# Fitting a helical minibinder to a DUF4326 domain

On this target, a DUF4326 domain-containing protein from Hyphomicrobiales, the binder covers a loop rich in nonpolar side chains and a neighboring helical stretch that mixes charged residues with small ones.

Target sequence: MTPAPVRLRLSRLAGFDLQALARATNGLAAVNVARPSEWGNPFVVGGPVDKKQAKRWGWWPLGFPDYVAPDNEAAVRRFAAVLAGDQAIHRHVQAKLAGRNLACWCSATEACHADVLLKLANPSCEEVKQ

The 71-residue starting binder: SYREVVRFLERALEKLRREAEAGDEEAARYYRRLRRAFERELRERSGLSNLIAIRALYQVFEQEKARRRAQ

In silico complex, binder last:
Amino acid sequence: MTPAPVRLRLSRLAGFDLQALARATNGLAAVNVARPSEWGNPFVVGGPVDKKQAKRWGWWPLGFPDYVAPDNEAAVRRFAAVLAGDQAIHRHVQAKLAGRNLACWCSATEACHADVLLKLANPSCEEVKQ
Amino acid sequence: SYREVVRFLERALEKLRREAEAGDEEAARYYRRLRRAFERELRERSGLSNLIAIRALYQVFEQEKARRRAQ
């Protein structure tokens, strides 16, 4: 039996332990995908594109139009579009993130790039009869 | 491929240029940004991933513009 990876929420409260939360949730390890991790979303709500984060993905800031996302949905939509178009990086994401819970600061009801990464990393488990 | 993305962006720039000439100020502003990013990438040759990112962002711009006009 293989539990489905899920999005987890990071906390700044004293005593927060991401891996303990992940174990309690479904037994899977977790990966922090918030900035400044290698998995962070370069599209920042209310600020300029994070150049270091874009460079980490290979989406150099030299090529980005000047953009400031007004909300999480706008930032995530752009992350999803760029990631979906960059087919070469899909195997890397799958190799590193498949079968792992993904953690970010977003609340459960907010759009989050972690959901984009979950879907990309775990495409076959939910759509193919095993 | 690199060549396919370049051709796409050349067509996108031509479309935006025509819209700008027709008085579409939003298209005019995006045309200048896209043209600058595209020309810089061709000179700097940062890589195919960066061209793909430029294309993806243009496509989101067009989708959002179309949605606003359908309302």

The binder's second helix lies against the loop, while its third runs along target residues Arg77 to Asp86. Mutations always refer to the binder, and each variant is compared with the working design, the best so far. All structures and effects on binding are computed, not measured, and reflect how a predictive model judges the interface.

## 1. N50A, I52M and I54R

What happens when N50A, I52M and I54R replace a hydrogen bond to the target's Trp60 backbone, packing against its Gly85 and Asp86, and a glancing contact with its Gly63?

Predicted binding is far weaker, and the variant has no reliable placement. Losing the asparagine's hydrogen bond may contribute, but the three effects cannot be separated.

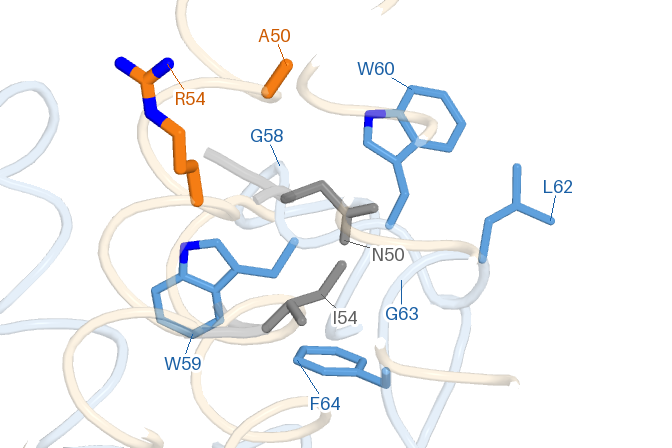
N50A and I54R are overlaid on the earlier pose near target Trp60 and Gly63, with old side chains gray, new ones orange and target residues blue. The close-ups each come from a single predicted structure, whose polar contacts are dashed; the text counts only contacts that most of the models share.

## 2. V60W

Binder Val60 rests against target Arg77 and Arg78. How does the much bulkier side chain of V60W fare?

It is expected to hurt badly, leaving no dependable model of the complex. The ring may be hard to accommodate among its present neighbors.

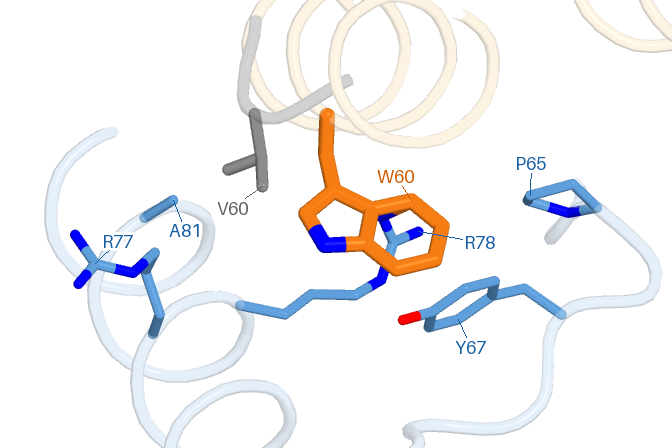
V60W is shown with target Tyr67, Arg77, Arg78 and Ala81.

## 3. E44R, A56S and V60I

In the binder, Glu44 has no lasting partner, Ala56 meets target Ala81 and Val82, and Val60 meets the two arginines. What comes of E44R, A56S and V60I?

Predicted binding falls sharply, and the binder's position becomes uncertain. Serine may put a hydroxyl against a nonpolar patch, though either other mutation could be responsible.

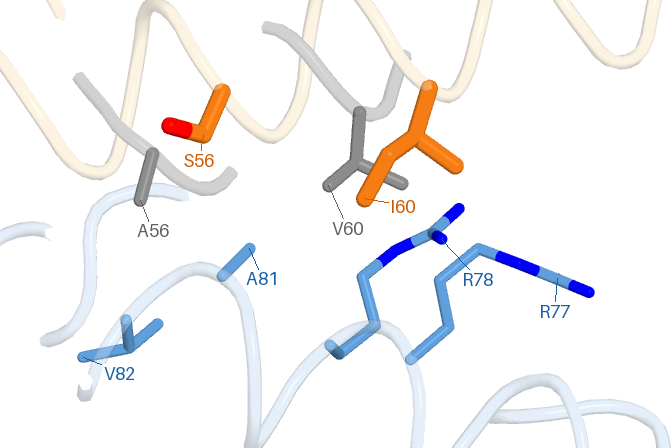
V60I and A56S appear beside target Arg77, Arg78, Ala81 and Val82.

## 4. F61W

Binder Phe61 makes no consistent contact with the target. What does enlarging its ring with F61W do?

The mutation is expected to help, and it enters the working design. Tryptophan just grazes target Arg78, a contact too slight to explain the gain.

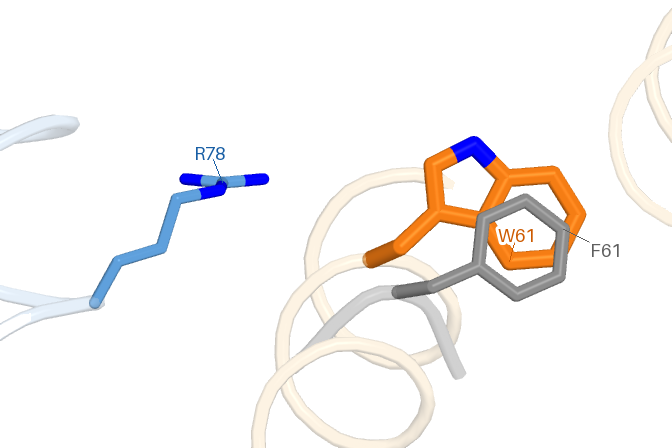
F61W is shown with target Arg78.

## 5. Y30L, A37S and V60A

Binder Tyr30 now leans on target Pro65, while binder Ala37 brushes target Phe64. What if Y30L and A37S accompany V60A, which trims the valine facing the two arginines?

Predicted binding is much weaker, with no trustworthy arrangement of the chains. Shrinking two packing side chains plausibly removes support from both helices.

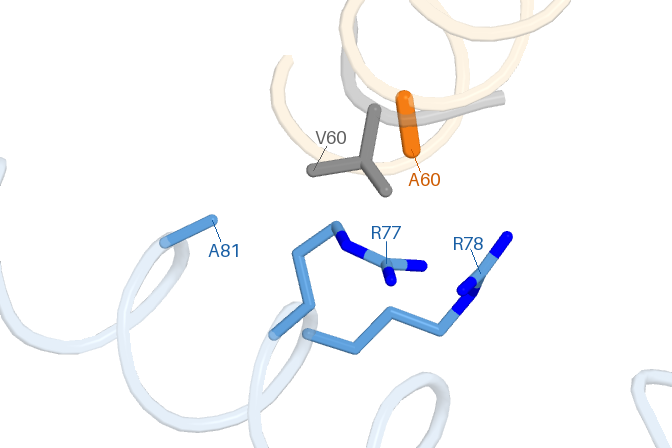
V60A is overlaid on the earlier pose near target Arg77, Arg78 and Ala81.

## 6. I54M and V60W

Binder Ile54 has no regular partner, and binder Val60 still lies against target Arg77 and Arg78. How do I54M and V60W fare together?

Predicted binding is stronger, and both are kept. The methionine reaches target Leu62, and the tryptophan lies against target Tyr67, Arg78 and Ala81. The binder shifts, losing its alanines' contacts with target Ala81 and Val82, while its Arg29 gains a salt bridge to target Asp66.

Since V60W alone is expected to hurt the starting design, this ring probably depends on the binder's Met54, its Trp61 or both.

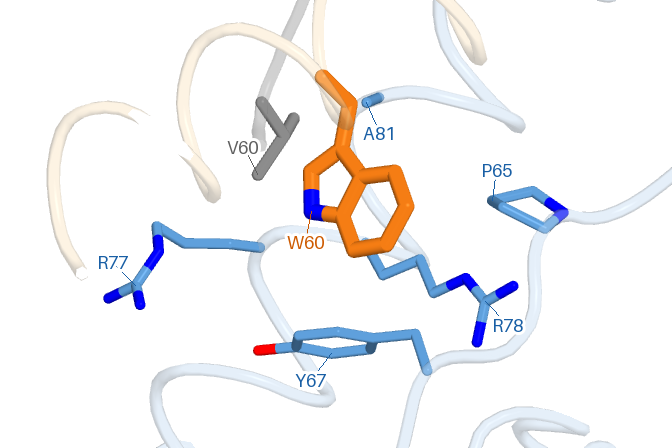
V60W appears among target Pro65, Tyr67, Arg78 and Ala81.

## 7. E25R, N50R and I52T

The binder's Glu25 has no steady contact, its Asn50 skims target Leu62, and its Ile52 sits on target Gly85. What follows from E25R, N50R and I52T?

Together they are expected to help, and all are carried forward. Binder Arg25 remains unengaged, but binder Arg50 lies along target Pro61 and Leu62. The binder's Thr52 and the backbone of its Ala53 both hydrogen-bond to the target's Gly85 backbone. Arginine's long carbon stem and threonine's small polar group may both suit these surfaces, although neither is tested alone.

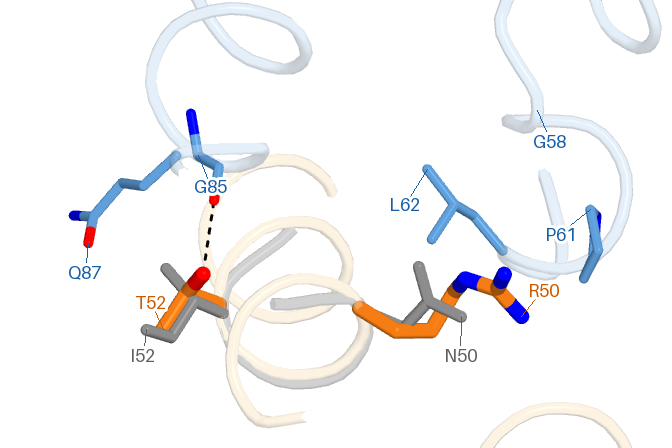
N50R and I52T are shown with target Pro61, Leu62 and Gly85.

## 8. R33A, T52I and W61F

Binder Arg33 touches target Gly63, hydrogen-bonds to the target's Phe64 backbone and forms a salt bridge with its Asp66. What if R33A joins T52I and W61F, reversions at residues contacting target Gly85 and Pro65, respectively?

A large drop in predicted binding follows. Alanine only brushes the loop, isoleucine meets target Gly85 without a hydrogen bond, and phenylalanine finds no steady partner. Binder Ser49 also loses its bonds to the backbone of target Gln87 and Ala88. The combined loss of polar contacts is a likely cause.

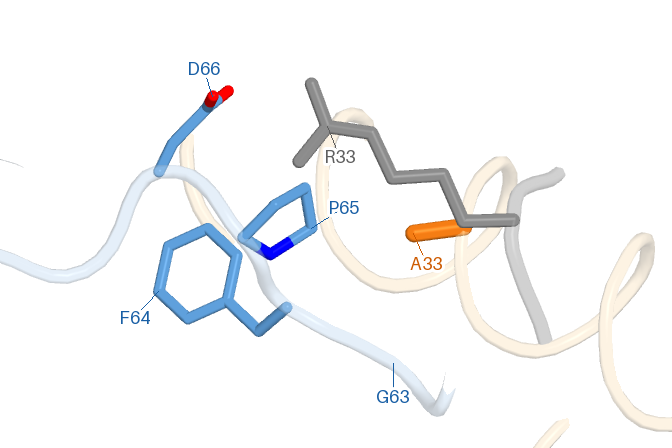
R33A appears beside target Gly63, Phe64, Pro65 and Asp66.

## 9. R33K, A53G and L57R

Binder Ala53 nestles against target Leu62 and Asp86, and binder Leu57 against target Leu62, Phe64, Pro65 and Val82. How do A53G and L57R fare alongside R33K at the loop-binding arginine?

They are expected to hurt severely, and no clear binding mode emerges. Burying charge in a nonpolar patch is a plausible cost, as is glycine's tendency to loosen helices.

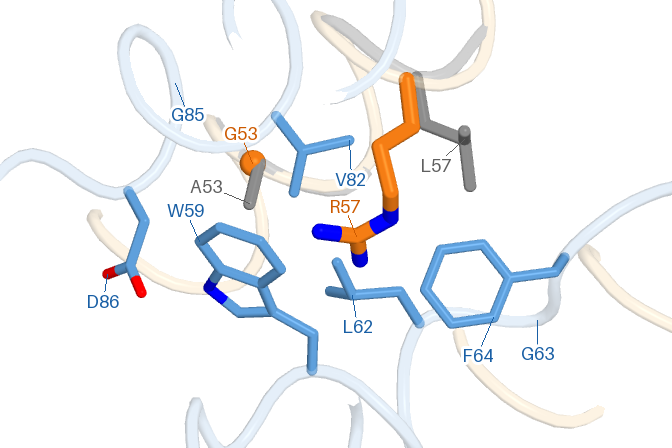
L57R and A53G are overlaid on the earlier pose near target Leu62, Phe64, Val82 and Asp86.

## 10. Y30M

Binder Tyr30 rests on target Pro65. What does Y30M, exchanging a ring for a flexible chain, do?

Predicted binding becomes far weaker. Methionine makes no lasting contact, the binder shifts, and its Arg33 lets go of target Gly63 and Phe64. Aromatic rings often stack well on proline, and this pairing may hold the second helix in place.

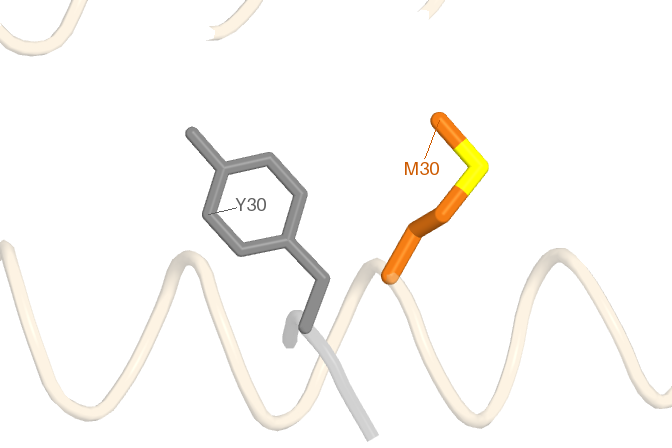
Y30M is shown with the old binder overlaid on the new pose and no target residue near enough to draw.

## 11. E64D

Binder Glu64 packs against and hydrogen-bonds to target Tyr67, and forms a salt bridge with target Arg77. What happens when E64D keeps the charge but removes one carbon?

The mutation is expected to hurt greatly. Aspartate loses both partners and merely grazes target Arg78, while binder Arg50 leaves target Leu62. Reach appears to matter here, beyond charge alone.

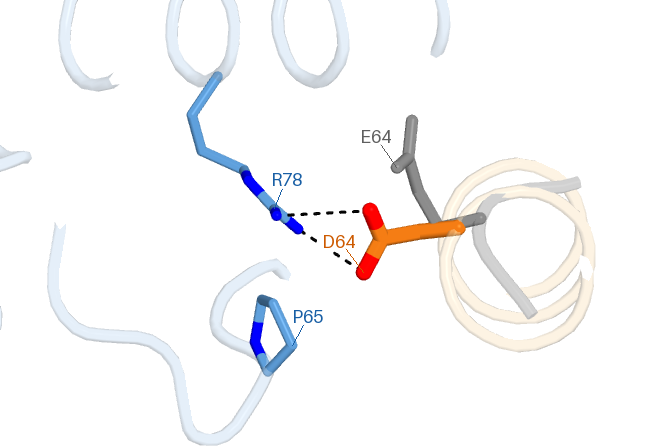
E64D appears near target Pro65 and Arg78, with the old binder overlaid on the new pose.

## 12. R33K and A37P

The binder's Arg33 holds target Gly63, Phe64 and Asp66, and its Ala37 touches target Leu62. What is the effect of R33K with A37P?

Predicted binding is far weaker, and the binder cannot be placed with confidence. Proline probably disrupts the second helix, and lysine may not reproduce arginine's hydrogen bonding.

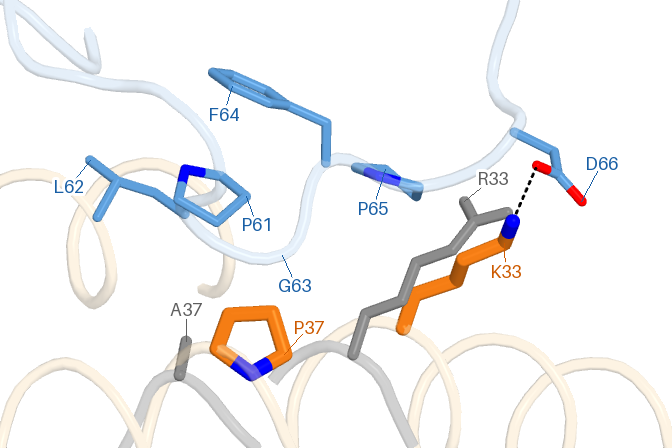
R33K and A37P are shown along target residues Pro61 to Asp66.

## 13. Y30H and A53V

What if Y30H changes the ring on target Pro65 while A53V enlarges the alanine against target Leu62 and Asp86?

The pair is expected to hurt considerably. Histidine has no stable contact, valine scarcely meets the alanine's partners, and the shifted binder loses the salt bridge from its Arg29 to target Asp66. The movement recalls Y30M, so losing tyrosine may suffice, though valine could also crowd the interface.

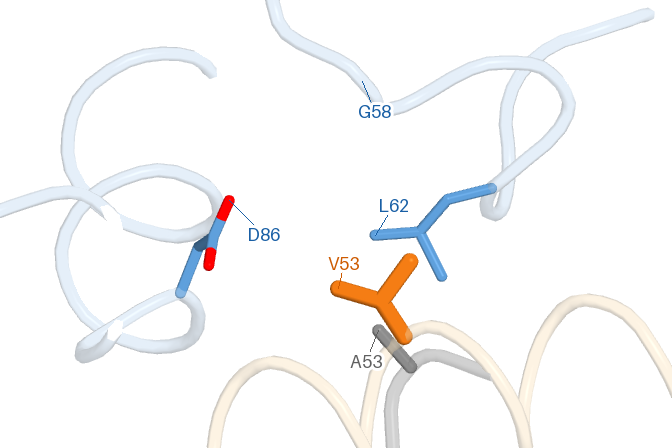
A53V appears near target Gly58, Leu62 and Asp86, with the old binder overlaid on the new pose.

## 14. M54F

Binder Met54 lies against target Leu62. How does the aromatic replacement M54F compare?

Predicted binding is weaker. Phenylalanine still meets target Leu62, but binder Arg50 no longer does. Flexible methionine may share that leucine more easily than a rigid ring can.

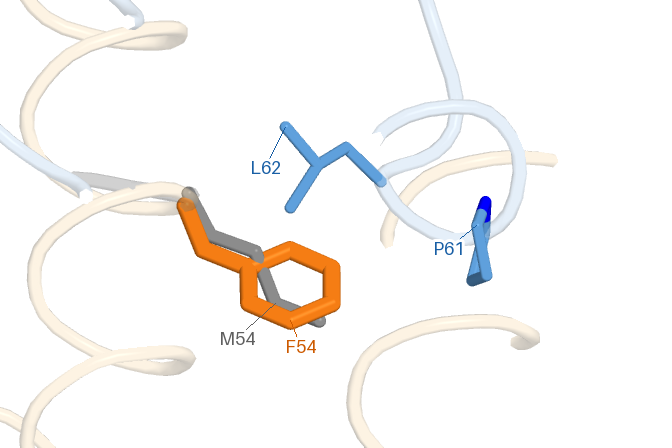
M54F is shown with target Pro61 and Leu62.

## 15. Y30K, A37S and R67N

Binder Tyr30 and Ala37 touch target Pro65 and Leu62, respectively, while binder Arg67 lies against the like-charged target Arg77. What do Y30K, A37S and R67N bring?

Predicted binding drops steeply, with no convincing placement. Any relief of charge repulsion may be outweighed by losing the tyrosine, but the individual effects are unresolved.

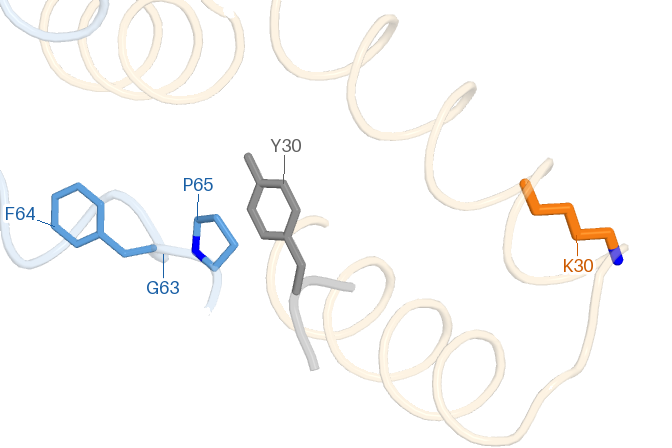
Y30K is overlaid on the earlier pose near target Gly63, Phe64 and Pro65.

## 16. R33W, A53K and W60V

What results when R33W replaces the loop-binding arginine, A53K the alanine against target Leu62 and Asp86, and W60V the ring on target Tyr67, Arg78 and Ala81?

This variant is expected to hurt badly. The new tryptophan meets target Pro65, lysine forms a salt bridge with target Asp86, and valine retains only target Arg78. The binder moves, and its Ser49 loses hydrogen bonds to target Asp86 and Gln87. The new charge pair apparently cannot repay those losses.

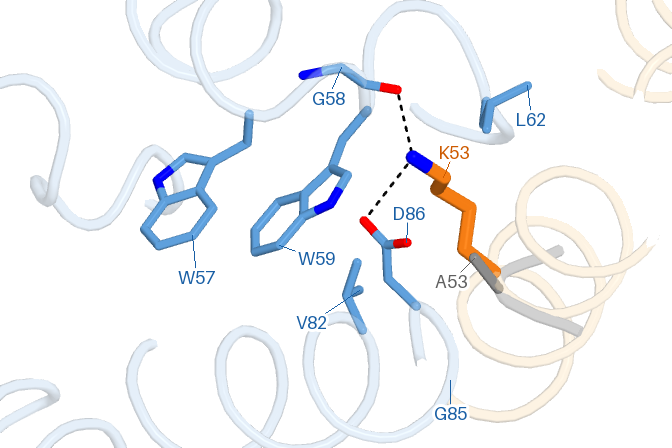
A53K appears with target Trp59, Leu62, Val82 and Asp86.

## What this target wants

The best design is variant 7, which carries E25R, N50R, I52T, I54M, V60W and F61W. Its interface is confidently modelled, and its predicted binding is far stronger than the starting binder's.

Its sequence: SYREVVRFLERALEKLRREAEAGDREAARYYRRLRRAFERELRERSGLSRLTAMRALYQWWEQEKARRRAQ

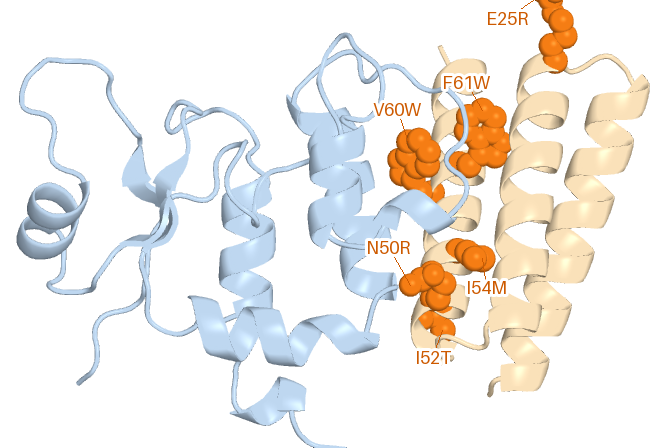
The final complex shows the target in pale blue and the binder in pale orange, with side chains that differ from the start as orange spheres.

On the binder's second helix, the predictions favor Tyr30 against target Pro65, and arginines at 29 and 33 pairing with target Asp66. Around target Leu62, they favor the binder's small Ala37 and Ala53, flexible Arg50 and Met54, and nonpolar Leu57.

At one end of the third helix, the favored binder uses small polar Ser49 and Thr52 to hydrogen-bond with the target's backbone. Farther along, it places tryptophans at 60 and 61, and a glutamate at 64 long enough to reach target Tyr67 and Arg77. Single mutations support the choices at binder positions 30, 54, 61 and 64. The rest are inferred from contacts and combined mutations, with binder Trp60 favored only in the company of other changes.

The predictions argue against removing the binder's ring at 30, shortening its acid at 64 or putting phenylalanine at 54. Less directly, they discourage replacing its Arg33, adding bulk at 53 or charge at 57, and introducing proline or glycine into the contacting helices.